# Editing a minibinder against holo-[acyl-carrier-protein] synthase

The binder covers a surface made mostly of β-strands, bordered by helix and loop residues, on holo-[acyl-carrier-protein] synthase from a Tissierellia bacterium.

Target sequence: MRPGIDLVSVERMRVLLERTPRFLERYFTEAEQAYIGDGARKAERMAAAFAAKEAVAKAMGTGFRGFTLQEIELSHRESGEPYIVLRDQALELFHSMGYTSISCSISHTDEMAAAIVIIEGGRD

Starting 80-residue minibinder: SKMTKEEFKEKLVEILERMFKALKFPDAKKLAEQFAYALSVFESLEEFEEQFDRFPEMKNPEANKAKEEIRELAKEYYNQ

Computed backbone of the complex, before any changes:
Amino acid sequence: MRPGIDLVSVERMRVLLERTPRFLERYFTEAEQAYIGDGARKAERMAAAFAAKEAVAKAMGTGFRGFTLQEIELSHRESGEPYIVLRDQALELFHSMGYTSISCSISHTDEMAAAIVIIEGGRD
Amino acid sequence: SKMTKEEFKEKLVEILERMFKALKFPDAKKLAEQFAYALSVFESLEEFEEQFDRFPEMKNPEANKAKEEIRELAKEYYNQ
């Protein structure tokens, strides 16, 4: 069992969106961009997804070596429950390490987002 | 006598709960337990600091005080 955690400032995300609008397009999938939207909660939802991506990279034990932030997607079921989708090199690495499942928990306020990721399995 | 991993985790929960309460997280105790578990798996101070130093600067002074307390606790644990 491999945990990963991250804590992200919503205000830092708000400033980043204003300074670097291509950041969202560069590092977030189209599905994430659609969920994040352009409403009042844009920065909060971006902070949650960013925290989830960082927590996954940490739990995998590799950082972003060999894959990008877009290869880790924070998605949502119809109930609103968050889950992680891995693609491309991130998915290949996940399987090559012998990992078998990944779960996440997201909590946030108007000021902070917190993410916890648990990866099960593993081989050397 | 050296601090055990279990004692380190218990102390982390206490400090993290204060931090998450100050930051207004509704499930502060549960979140503190989850974060303490994750922060307690590292084998060295360097690994701990690599992850912990990514936590943002916060405006709330109680949260910043708790963050500094966690840093000092980790130094005590990993350097003993």

Nothing here is measured: all structures and outcomes are computed predictions. Each trial edits the binder's best version so far, called the parent, and only improvements are carried forward.

## 1. Q34R

Binder Gln34, in helix 2, rests against target Ile116. Is the Q34R variant predicted to bind worse than the parent?

No, it is equivalent. Arginine keeps that contact and hydrogen-bonds to target Ser105, while binder Gln51 gains a backbone hydrogen bond to target Lys58. These additions bring no evident advantage.

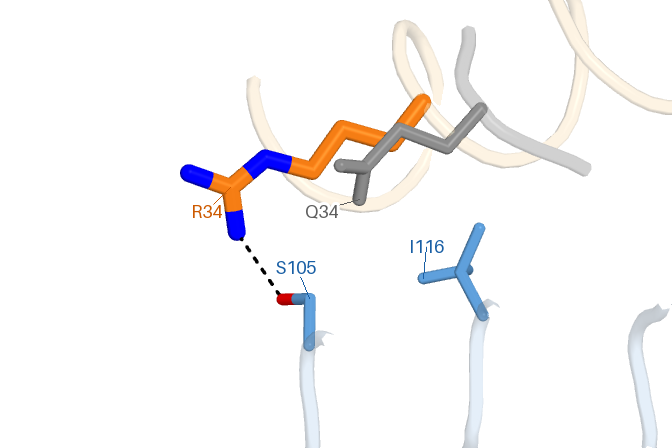
Q34R, with the old side chain gray, the new one orange, and target Ser105 and Ile116 blue. Only one of the repeated predictions is pictured each time, with dashes for its possible hydrogen bonds; some don't hold up in repeat predictions, and the text doesn't count them.

## 2. R54G

Binder Arg54, in helix 3, forms a salt bridge with target Glu54. Is predicted binding preserved in the R54G variant?

It is preserved and improved, so R54G joins the parent. Glycine gives up the bridge and only grazes target Leu7. Binder Gln51 gains its backbone bond to target Lys58, but that also happens without benefit in trial 1. Less bulk or more backbone freedom may help this region settle.

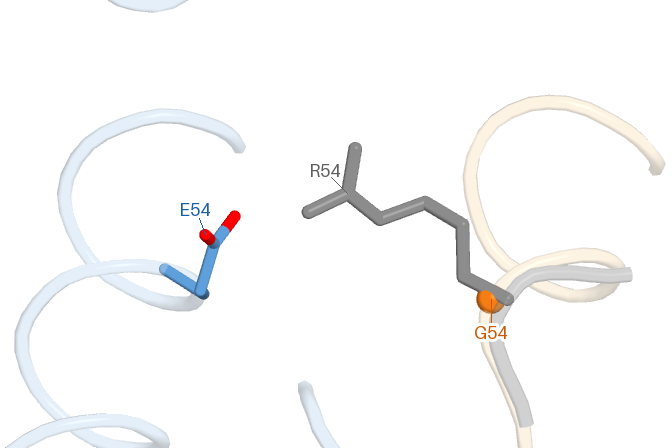
R54G beside target Glu54.

## 3. L23Q

Binder Leu23, in helix 1, leans on target Met112. Does L23Q impair predicted binding?

No, it is left intact. Glutamine merely brushes target Thr109, Glu111 and Met112, suggesting that the hydrophobic contact here is dispensable.

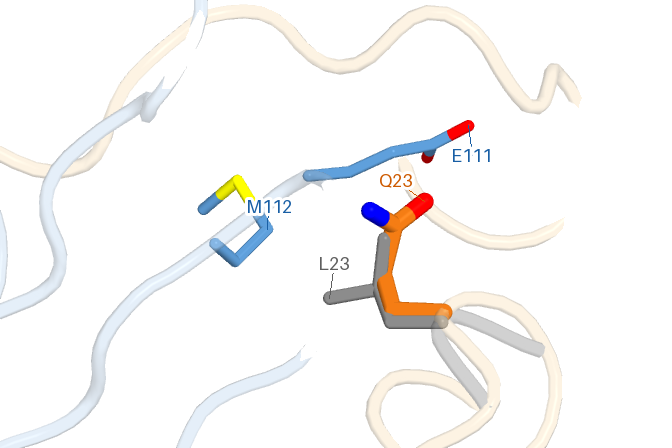
L23Q with target Glu111 and Met112.

## 4. E50A

Binder Glu50, in helix 3, just reaches target Lys58. Imagine the parent with only E50A changed: how would its predicted affinity compare?

It is roughly unchanged. Alanine makes no lasting target contact, and the acid's proximity to the lysine apparently contributes little.

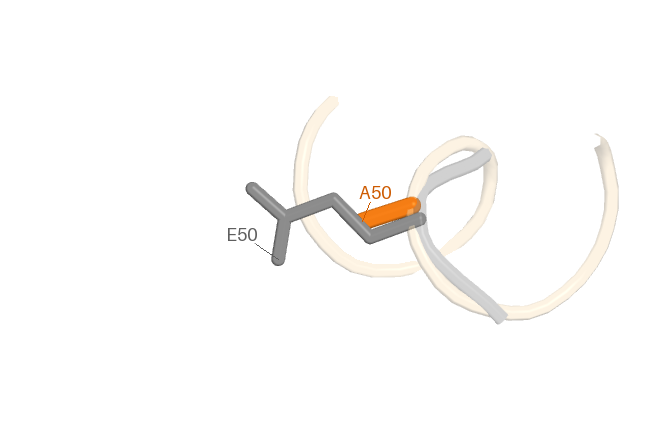
E50A, with no target residue close enough to draw.

## 5. E50Q

Binder Glu50 still lies at the fringe of target Lys58. Is the E50Q variant expected to bind worse than the parent?

No, it is equivalent. Glutamine, similar in size but neutral, also has no steady target contact. Together with alanine, it suggests that neither charge nor length matters much here.

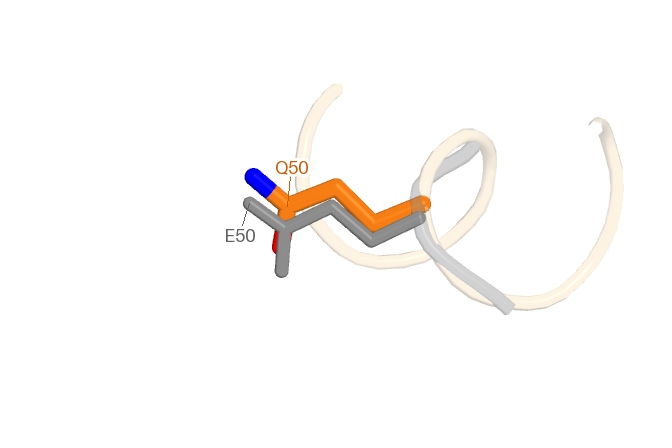
E50Q, with no target residue within drawing range.

## 6. K24R

Binder Lys24, in the loop after helix 1, grazes target Thr109. Is predicted binding preserved with K24R?

Yes, essentially. Arginine forms salt bridges with target Asp110 and Glu111, but the cost of drawing charged groups out of water may cancel their attraction.

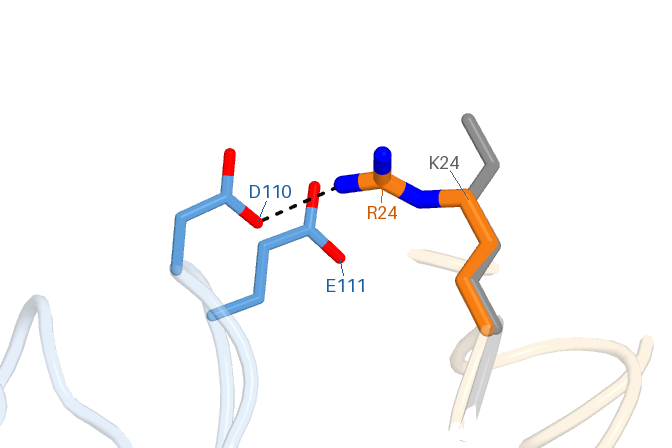
K24R with target Asp110 and Glu111.

## 7. L31I

Binder Leu31, in helix 2, lies against target Ser107 and Ala114. Does L31I impair modelled binding?

No, it stays intact. Isoleucine keeps only the Ser107 contact. Binder Gln34 gains a hydrogen bond to target Ser105 as binder Ala38 leaves target Ile5, and these shifts may balance out.

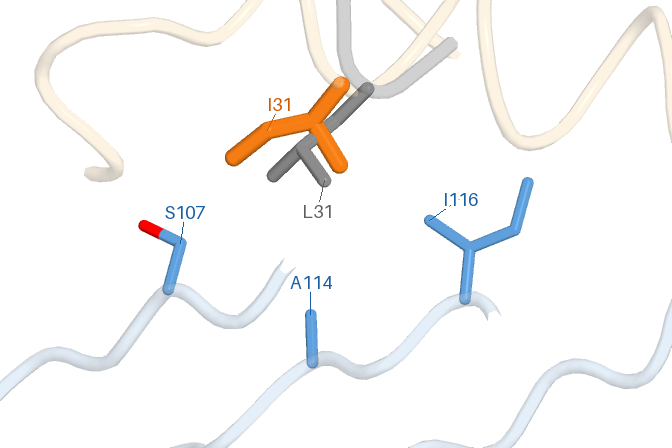
L31I with target Ser107, Ala114 and Ile116.

## 8. A38R

Binder Ala38, in helix 2, sits against target Pro3 and Ile5. Suppose the parent carries A38R: how would its predicted affinity compare?

It is far lower. Arginine keeps both contacts and hydrogen-bonds to the target backbone at Pro3 and Lys58. However, binder Val41 loses target Pro3, and binder Gln51 loses its backbone bond to target Lys58. A long, charged side chain probably crowds this nonpolar spot and displaces its neighbors.

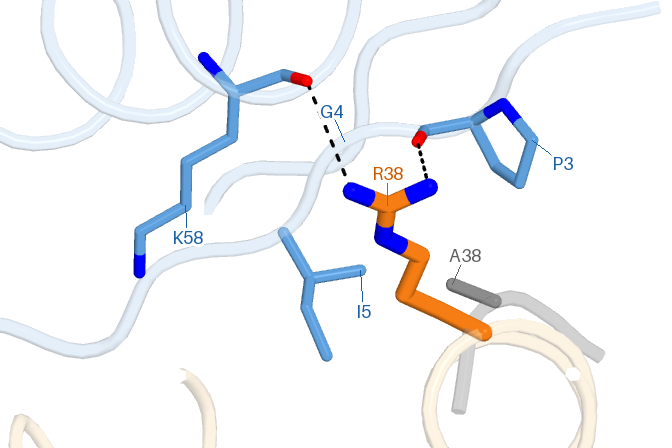
A38R with target Pro3, Gly4, Ile5 and Lys58.

## 9. Q51L

Binder Gln51, in helix 3, meets target Lys58 through packing and a backbone hydrogen bond. Is the Q51L variant predicted to bind worse than the parent?

No, it is about equal. Leucine rests on target Ile5 instead, plausibly replacing the lost interactions with hydrophobic contact of similar worth.

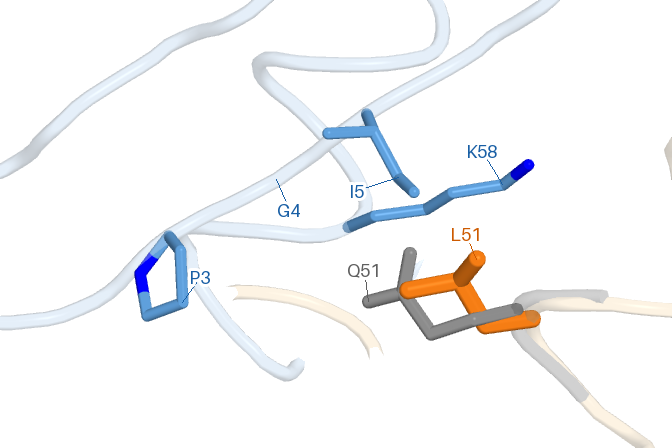
Q51L with target Pro3, Gly4, Ile5 and Lys58.

## 10. F55L

Binder Phe55, in the loop after helix 3, covers target Ile5 and Leu7. Is predicted binding preserved in the F55L variant?

It is preserved and improved, and the parent becomes R54G+F55L. Leucine touches target Ile5, Asp6 and Leu7. Elsewhere, binder Gln34 hydrogen-bonds to target Ser105, and binder Val41 and Phe42 reach target Met1 and Pro3, respectively, though binder Ala38 loses target Ile5. The smaller hydrophobe may let the binder seat better along the strand.

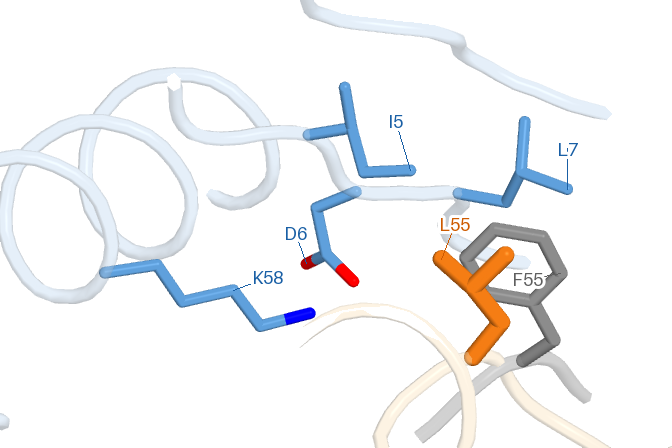
F55L with target Ile5, Asp6, Leu7 and Lys58.

## 11. L55M

Binder Leu55 now spans target Ile5, Asp6 and Leu7. Does L55M impair predicted binding?

Yes, it does. Methionine retains only target Leu7, and binder Val41 and Phe42 lose their newly gained contacts. Leucine's compact, branched shape seems to fit better than either a flexible chain or an aromatic ring.

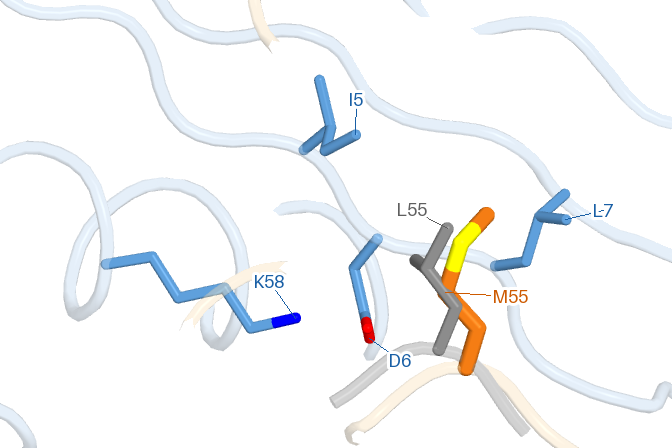
L55M with target Ile5, Asp6, Leu7 and Lys58.

## 12. K24W

Binder Lys24 makes only glancing contact with target Thr109. Imagine a version differing from the parent only by K24W: how would its computed affinity compare?

It is comparable. Tryptophan also just skims Thr109, while binder Tyr37 picks up target Ile118. The large ring apparently finds nowhere to bury itself on the target.

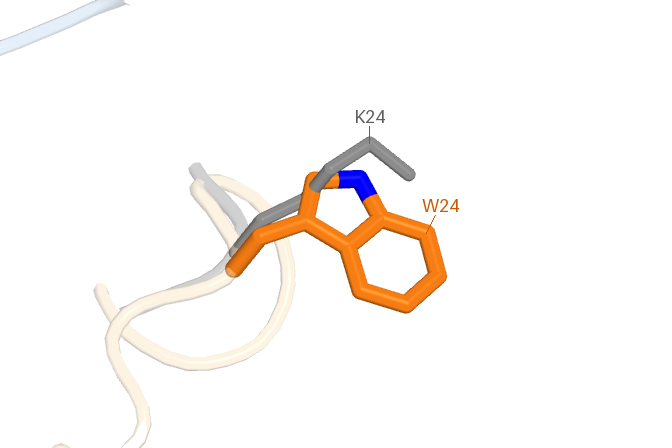
K24W, with no target residue near enough to show.

## 13. L39H

Binder Leu39, in helix 2, presses on target Ile5. Is the L39H variant predicted to bind worse than the parent?

Yes, far worse. Histidine still touches Ile5, but binder Gln51 loses its backbone bond to target Lys58. The contacts alone hardly explain so large a drop. A likely cause is burial of a polar ring among hydrophobic side chains.

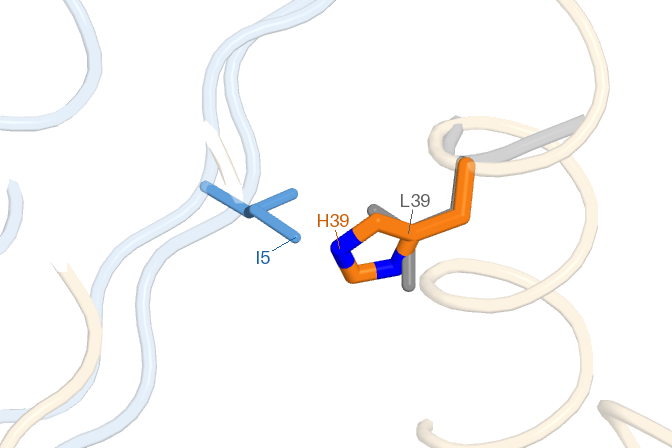
L39H beside target Ile5.

## 14. Y37R

Binder Tyr37, in helix 2, lies against target Met1. Is modelled binding preserved with Y37R?

Yes, essentially. Arginine keeps the contact, so an aromatic ring seems unnecessary. Near the end of the target's chain, the charge can probably remain in water.

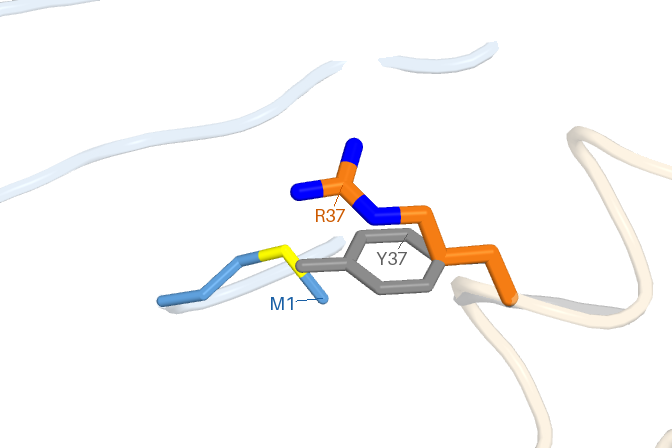
Y37R beside target Met1.

## 15. Q51L

In the current parent, binder Gln51 hydrogen-bonds to the backbone of target Pro3 and Ile5, besides its contacts with target Lys58. Does Q51L impair predicted binding in this setting?

No, it is again left intact. Leucine lies against target Gly4, Ile5 and Lys58, and binder Tyr37 gains target Ile118. Nonpolar packing appears to compensate for the lost hydrogen bonds.

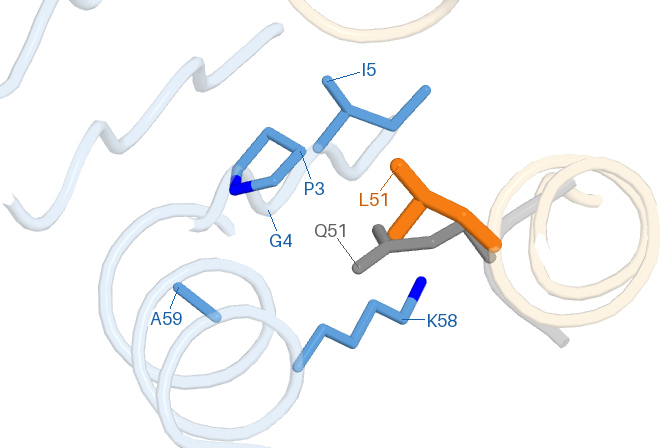
Q51L with target Pro3, Gly4, Ile5, Lys58 and Ala59.

## 16. F42I

Binder Phe42, in the loop after helix 2, rests on target Pro3. Picture the parent with F42I: how would its predicted affinity compare?

It is roughly unchanged. Isoleucine keeps that contact, although binder Ala38 loses target Pro3 and binder Leu55 loses target Ile5. A smaller hydrophobe seems sufficient here.

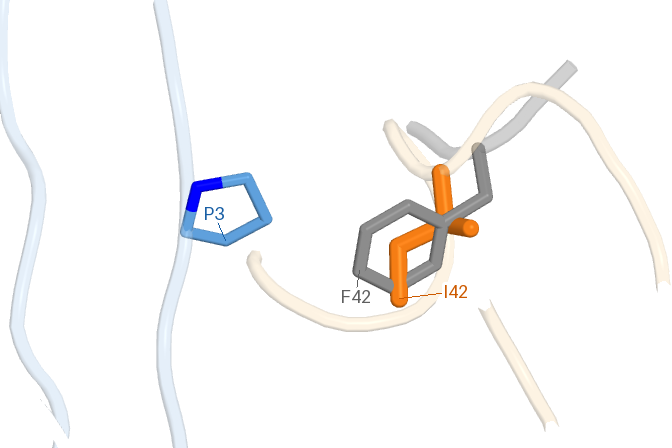
F42I beside target Pro3.

## 17. D27N

Binder Asp27, in the loop before helix 2, hydrogen-bonds to target Ser107. Is the D27N variant expected to bind worse than the parent?

No, it is equivalent. Asparagine keeps the bond, presumably because a serine hydroxyl does not need a charged partner.

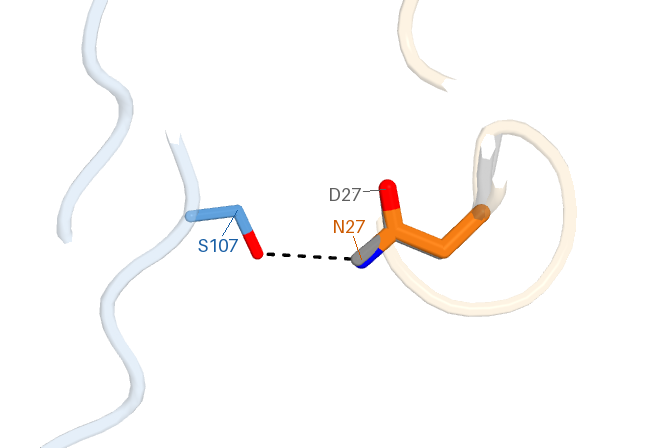
D27N beside target Ser107.

## 18. A38M

Binder Ala38 now rests only on target Pro3. Is predicted binding preserved in the A38M variant?

No, it is reduced. Methionine reaches target Met1, Pro3, Ile5, Ile116 and Ile118, but binder Gln34 loses its hydrogen bond to target Ser105. As with arginine, bulk probably disturbs how helix 2 sits, and the absence of charge may explain the milder penalty.

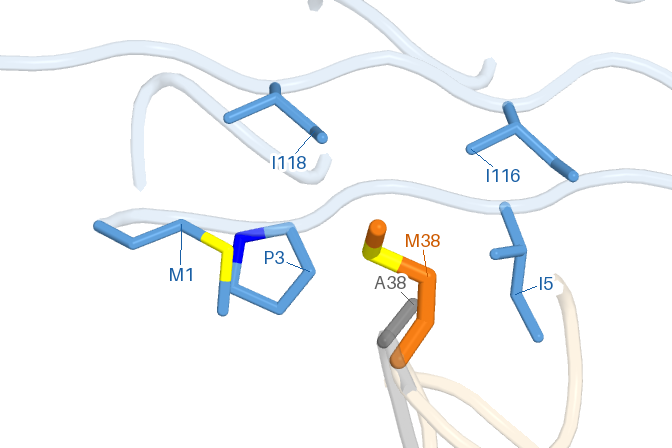
A38M with target Met1, Pro3, Ile5, Ile116 and Ile118.

## 19. Q34K

Binder Gln34 hydrogen-bonds to target Ser105 and touches target Ile116. Does Q34K impair predicted binding?

No, it remains intact. Lysine keeps both interactions and also packs against Ser105, while binder Tyr37 gains target Ile118. Glutamine, arginine and lysine all offer a carbon stem with a hydrogen-bonding tip, which may make them interchangeable here.

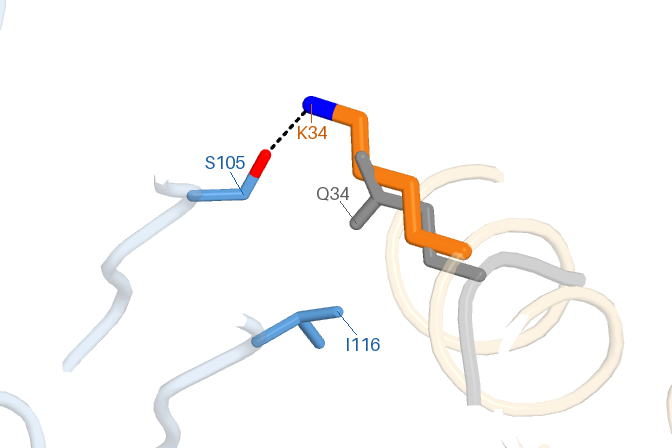
Q34K with target Ser105 and Ile116.

## What this target wants from a binder

The best design overall is R54G+F55L: SKMTKEEFKEKLVEILERMFKALKFPDAKKLAEQFAYALSVFESLEEFEEQFDGLPEMKNPEANKAKEEIRELAKEYYNQ

It is predicted to bind far better than the starting design, and its interface is modelled with confidence.

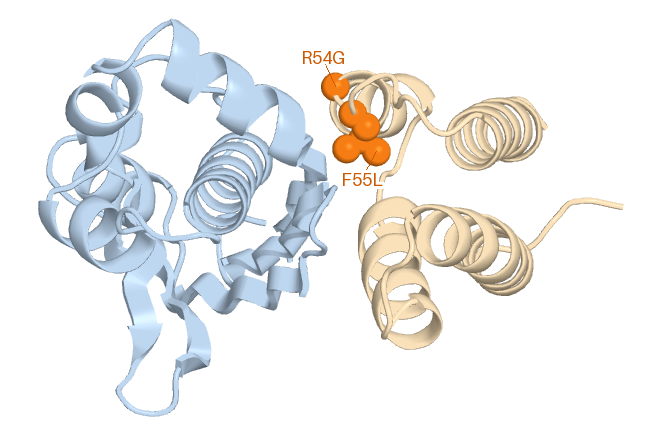
The final complex, with the target pale blue, the binder pale orange and the R54G+F55L edits as orange spheres.

The predictions favor hydrophobic cover over the target's strands. Binder Phe35, Leu39, Leu55 and Pro56 cover target Ile5 and Leu7, while binder Tyr37, Ala38, Val41 and Phe42 gather around target Met1 and Pro3. Binder Phe25, Leu31, Phe35 and Met58 meet the target stretch from Ser107 to Ile116. Several of these, including Phe25 and Phe35, are never edited, so their importance is inferred from contacts alone.

The clearest predicted preferences in the binder are for a small residue at 38, leucine over histidine at 39, glycine over arginine at 54, and leucine over phenylalanine or methionine at 55. Binder positions 27, 34 and 51 supply hydrogen bonds but accept substitutes: asparagine at 27, a long basic residue at 34, and even leucine at 51. Positions 23, 24, 31, 37, 42 and 50 tolerate the replacements tried.

The predictions argue against bulk at binder position 38 and polar groups at 38 or 39. They also give little reason to pursue extra salt bridges or contacts for their own sake, especially when these disturb the fit along the target's strands.